Our target was a bacterial Pleckstrin homology domain-containing protein. The site on it was an exposed beta strand with a helix lying alongside, so a binder had both a run of backbone to pair with and a surface to rest side chains against.

Here is the target's sequence: MADVIYDNKSQLEQVQSGLLEGETIIAVYDAIGVGTGFLGLTTRRIILQDKSFVGKKFAITSIPYSKVSSVSVVSNKSWAGQFFSSGEIAITVGQHVYEVEFRGSDKAHHAHNLILSLAS

And here is the 79-residue minibinder that began the series: GELRDVYLEVELQGGRVVRARYIQEDNGKRREVDLEARKDPDSGEVVINPRLRDGSDDEEFLDDVKDRLRDLFEKILNQ

Structure prediction before any mutation:
């Protein structure tokens, strides 16, 4: 059994609590910036936590891999790239674009490539 | 070049790659690449054909882009 990739155990447990029958977690990435708390990838879907609501409320958006029309990644790297790098992915689903920012360009590229692997 | 900004977009239709775009910006020099990637139905070989959007020919750069993206496209086209 492959180990689950995760940044934050609390976020992993939150995704675990909502799994469907037969569904297993592949990764749960901590997100930075405005609006998105984590990006979860399971055997069936993308699970996005939206933290833009007031009063400690959040929403969970489920995106089946078959609904993904594109994934893009943008990142930068300097002399000290591993210390100051960041990356952002965009997941396009029809007319909707879901943006997720990560601490570290390597994580953004990893997430981008993993989503493509699961959706293709 | 000490700084490199990279953008990579892959578009899917029915789980199949239909288009990809790669953009690299180094010290103010921006190069946009359109990519076609497919699996040869006879040999099974993954073929990646990068092309600069401005129509110029920079074979060394395009080979570098192809090499950088080969593992990704082999993974997603050989599923």

Every structure and outcome I'll describe was computed, so take them as plausible predictions that no experiment has checked.

At the start, the binder's first strand ran antiparallel to the target's. Binder R4, V6, L8, V10 and L12 made backbone hydrogen bonds with target K77, S75, V73, V71 and S69, respectively. Binder L72, K75 and I76, on a helix, and Q79 just beyond it, met the target helix. Each variant was built on the best design so far, which I'll call the working design.

We begin with V6Y/Q79Y. Binder V6 had paired with target S75, while Q79, at the end of the binder chain, had rested on target S117 and hydrogen-bonded to its backbone. When these mutations were introduced, predicted binding declined sharply. There was no reliable placement of the binder from which to read contacts. A bulky ring may have crowded the interface, but I can't say which tyrosine was responsible.

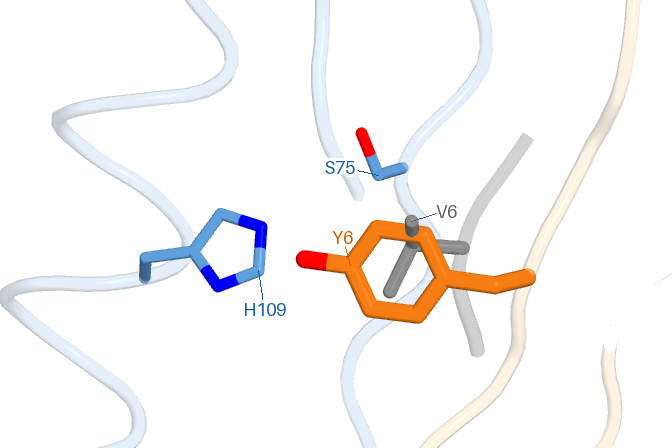
V6Y is shown beside target S75 and H109, with the old side chain gray, the new one orange and the target's residues blue. In every panel, a dashed line is a polar contact in that particular model; the text goes by what most predictions agree on, which may be fewer bonds.

Next came K75E, a charge reversal on the binder helix, where the lysine had leaned against target S117. Honestly, in the prediction this mutant looked like a wash, and the starting design stayed. The glutamate kept that contact and added a hydrogen bond to S117, while binder Q79 stopped packing there. Perhaps the two changes offset each other.

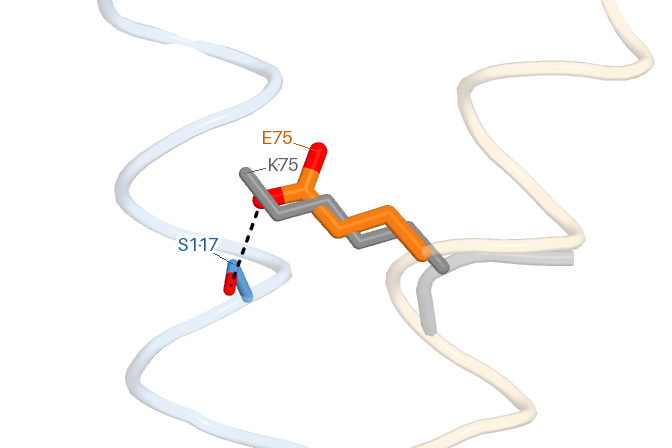
K75E is shown with target S117.

V10I added one carbon to a binder strand residue that had paired with target V71 and rested against target L116. This variant was expected to leave the binder less able to bind, and it was dropped. Isoleucine kept both interactions, so the contacts don't explain the loss. My guess is that the space suited valine with little room to spare.

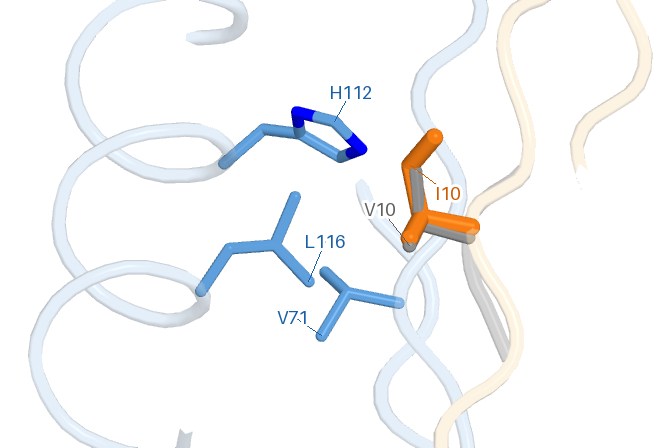
V10I is shown among target V71, H112 and L116.

Next door, E9D shortened an acidic binder side chain that had lain against target S72. With this mutation in place, modelled binding improved, and it became part of the working design. Aspartate still touched S72, and binder Q79 lost its packing against target S117, neither of which accounts for a gain. Possibly the shorter, less flexible side chain held the same charge in a more comfortable spot.

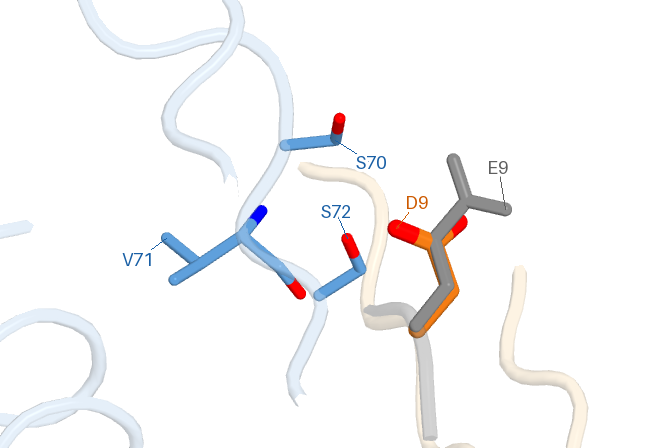
E9D is shown across from target S70, V71 and S72.

V6I enlarged the binder valine whose backbone had paired with target S75. Frankly, the computed result looked like a tie, so valine stayed. The pairing survived, and binder Q79 settled back onto target S117. Both side chains branch at the beta carbon and favor strands, which may be why either served here.

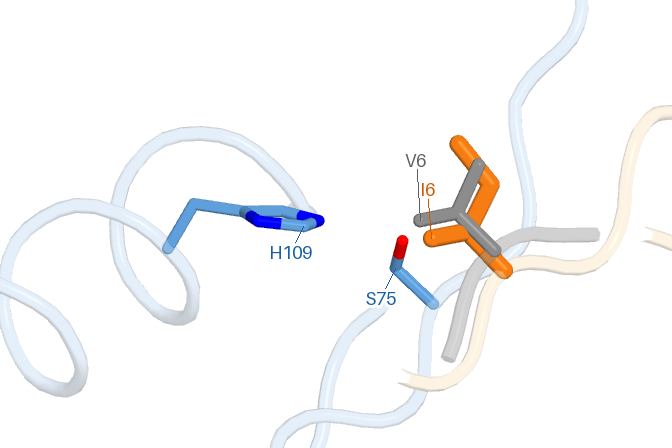
V6I is shown near target S75 and H109.

R4Y/V10P changed the binder strand in two places. In the working design, R4 had only grazed target S75, N76 and K77, whereas V10 had bonded to target V71 and touched L116. The pair was predicted to leave the binder far less able to bind, and no dependable complex emerged. I suspect the proline, which has no backbone amide hydrogen to donate and fits poorly in a paired strand, but neither mutation was tested alone.

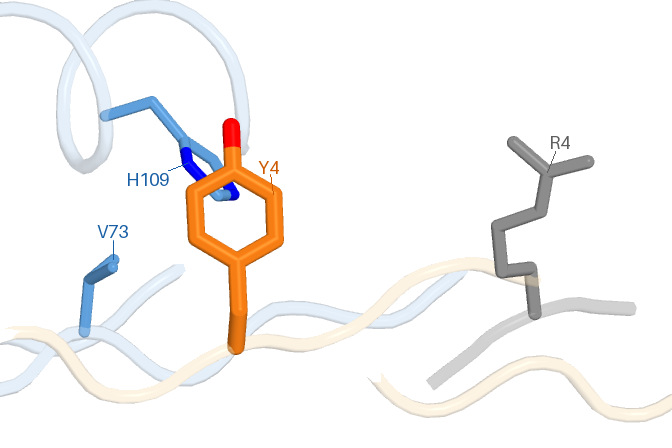
R4Y is shown with target V73 and H109, with the variant laid onto the earlier design's pose.

Over on the binder helix, L72H put a polar ring where leucine had nestled against target N113 and L116. When it went into the working design, predicted binding fell steeply. The histidine touched target H109, H112 and N113, even hydrogen-bonding to H112, but it let go of L116. Binder K75 and I76 picked up N113, and K75 lost target S117. The likely lesson is that new polar contacts could not replace a hydrophobic fit against L116.

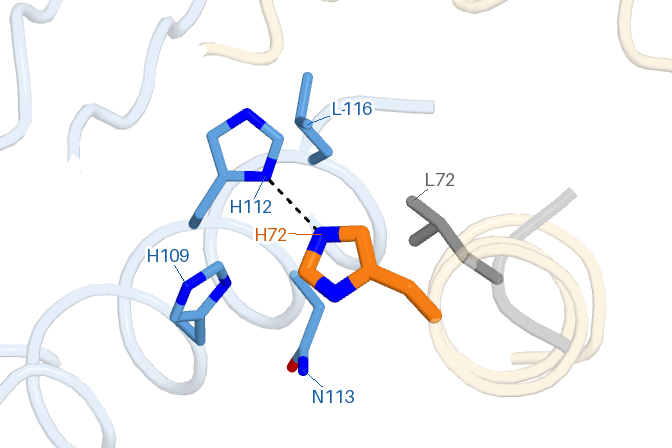
L72H is shown against target H109, H112, N113 and L116.

V10Y placed an aromatic ring at the binder position that had paired with target V71 and met L116. Honestly, this mutant looked like a big step backward in the model, which could not settle on a bound arrangement. That fits the idea of a confined space: if isoleucine was already a squeeze, tyrosine would be much too large.

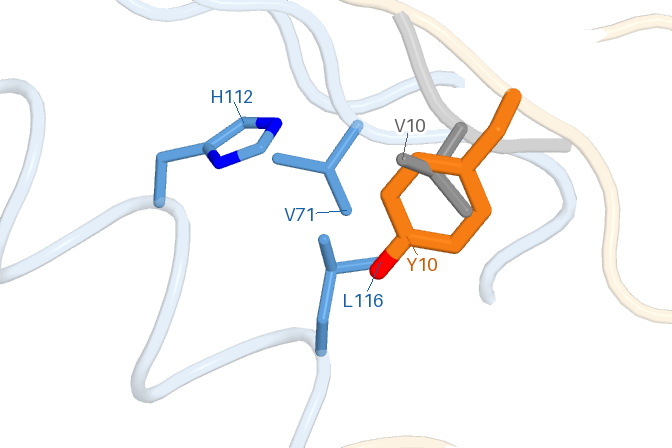
V10Y is shown superimposed on the earlier design's pose, with target V71, H112 and L116.

K75I swapped the binder lysine lying on target S117 for a branched hydrophobic residue. The variant was expected to leave the binder about as able to bind as before, and it was not kept. Isoleucine hardly reached S117. With positive, negative and nonpolar side chains all faring alike, this position apparently contributed little.

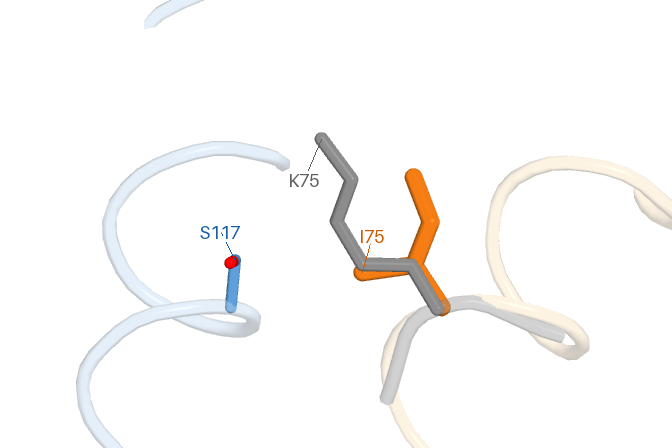
K75I is shown next to target S117.

E2D shortened a residue in the binder's opening loop, where glutamate had just brushed target K77. When it was introduced, computed binding held steady, so the working design kept its glutamate. Aspartate made only glancing contact with target K77 and S78. Presumably one loosely engaged acid was much like another.

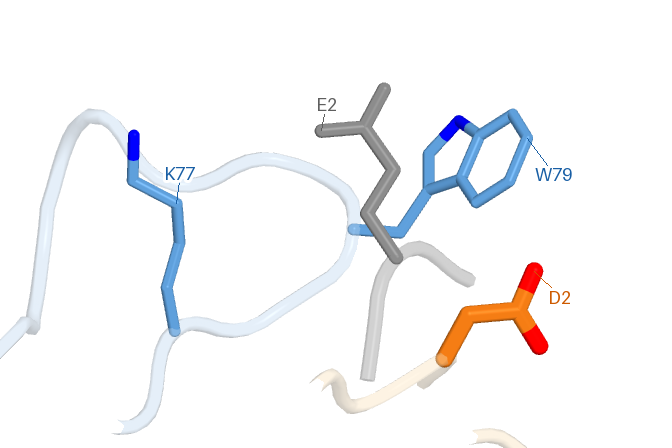
E2D is shown with target K77 and W79.

V6A trimmed the binder side chain opposite target S75, its backbone partner, down to a methyl group. Frankly, the prediction looked like a major setback. The backbone hydrogen bond remained, while at target S117 binder Q79 gained packing and K75 lost it. Those shifts hardly explain so large an effect. Alanine favors strands less than valine or isoleucine and fills less space, so it may have left the strand poorly supported.

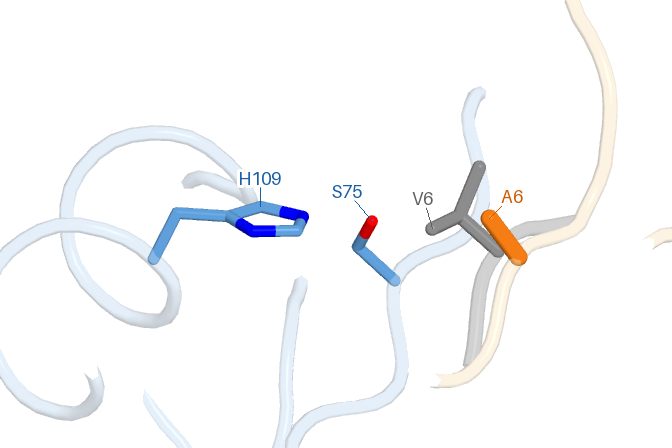
V6A is shown alongside target S75 and H109.

V10I/L12I altered two binder residues that had shared target L116. V10 had also paired with target V71, and L12 had paired with target S69 and touched A119. This variant was predicted to leave the binder much less able to bind, and its position on the target was too uncertain to interpret. V10I had already hurt on its own in the starting design. Moving the branch point of residue 12 toward the backbone may have compounded that, though L12I was never isolated.

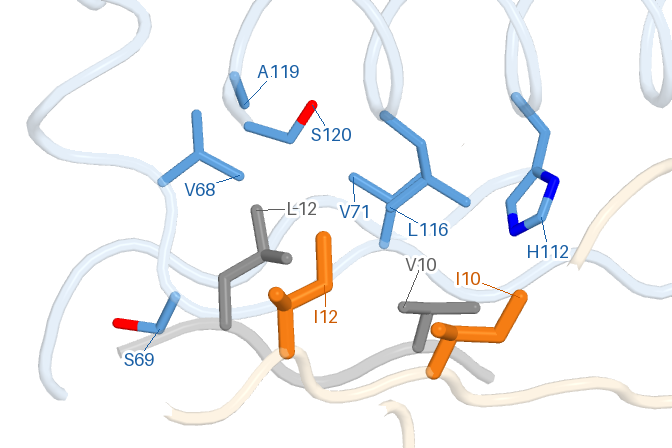
V10I/L12I is shown with target V68, S69, V71, H112, L116, A119 and S120.

D5L replaced a binder strand aspartate that had scarcely reached target S75 and N76. When leucine went in, predicted binding improved, and the mutation joined E9D in the working design. The new side chain lay against target V74, and binder Q79 regained its packing on target S117. The benefit plausibly came from covering that nonpolar valine, and perhaps also from removing aspartate, a poor strand former.

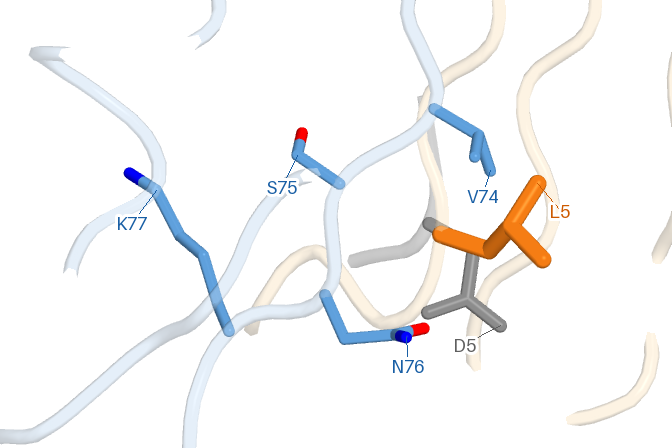
D5L is shown opposite target V74, S75, N76 and K77.

E2R/L5R brought in two arginines. At this point binder E2 had been skimming target S78, and L5 had been resting on target V74. Honestly, the modelled mutant looked like an improvement, and it became the working design. R2 formed a backbone hydrogen bond with target W79, and R5 still lay against V74, probably using the hydrocarbon part of its side chain. Binder L3 gained contact with target S78, and Q79 shifted its packing from target S117 to S120. The longer stretch of backbone pairing is an attractive explanation, but the mutations came together and neither can take the credit alone.

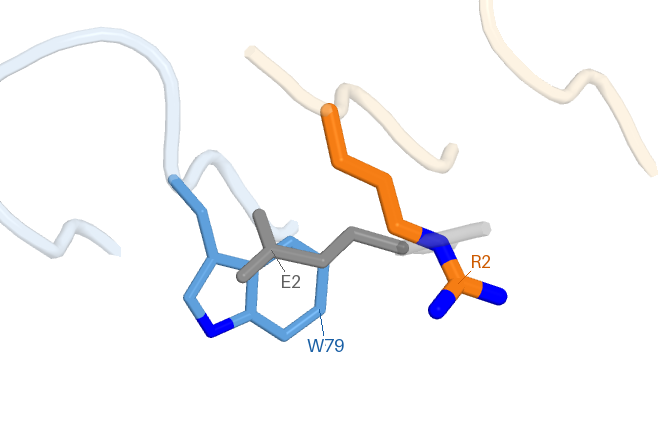
E2R is shown with target W79, with the old binder laid onto the new pose.

L12E put a charge where the binder's leucine had paired with target S69 and tucked against L116 and A119. The variant was expected to leave the binder far less able to bind, and it yielded no trustworthy complex. A carboxylate is costly to pull out of water, and those nonpolar neighbors probably offered nothing in return.

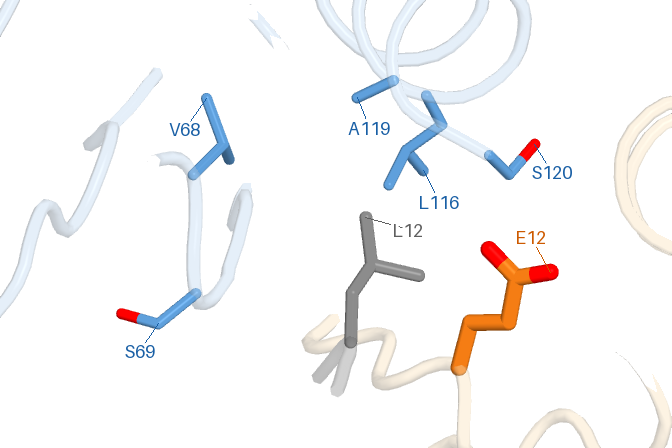
L12E is shown overlaid on the earlier design's pose, amid target V68, S69, L116, A119 and S120.

L8T put a smaller, more polar residue in the middle of the binder strand, where leucine had bonded to the backbone of target V73 and pressed against H112. When it was introduced, computed binding dropped a long way. Threonine kept the backbone bond but lost H112, while binder Q79 regained packing on target S117. Threonine is comfortable in strands, so the missing contact with the histidine seems the likelier cause.

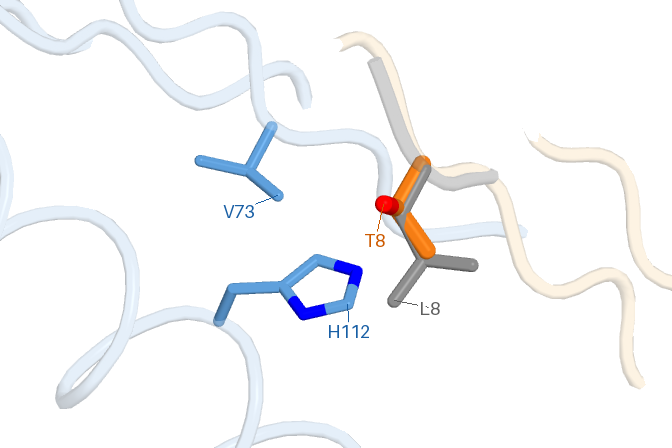
L8T is shown with target V73 and H112.

So the best design overall carried E2R/D5R/E9D relative to the start. It was predicted to bind far better than the starting design, and its interface was modelled with confidence.

Here is its sequence: GRLRRVYLDVELQGGRVVRARYIQEDNGKRREVDLEARKDPDSGEVVINPRLRDGSDDEEFLDDVKDRLRDLFEKILNQ

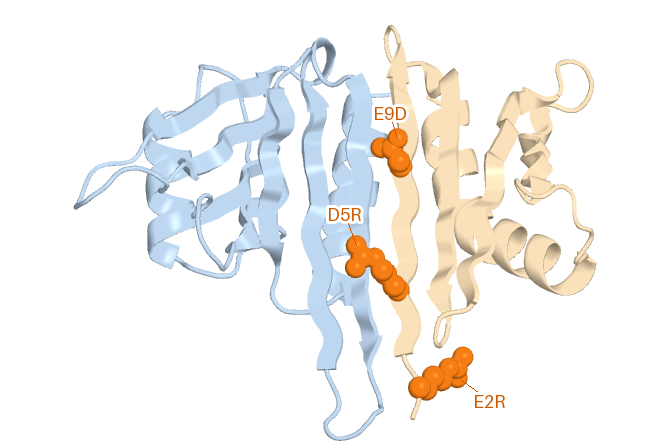
The whole final complex is shown with the target pale blue, the binder pale orange and the side chains that differ from the start as orange spheres.

What, then, did this target want from a binder? The predictions favored an unbroken run of backbone pairing, from binder R2 at target W79 through positions 4, 6, 8 and 10 to L12 at target S69. They also favored well-fitted hydrophobic side chains against the target helix: binder L8 on target H112, binder V10 and L72 on target L116, and binder L12 on target L116 and A119. Binder I76 joined that patch but was never varied. Position 6 did best with valine or isoleucine.

Elsewhere on the binder, the predictions favored aspartate over glutamate at 9 and a side chain at 5 long enough to reach target V74, with arginines at 2 and 5 doing well together. Position 75 was tolerant. What they argued against was shrinking 6 or 8, enlarging 10, putting charged or polar side chains at 12 or 72, and probably interrupting the paired strand with proline.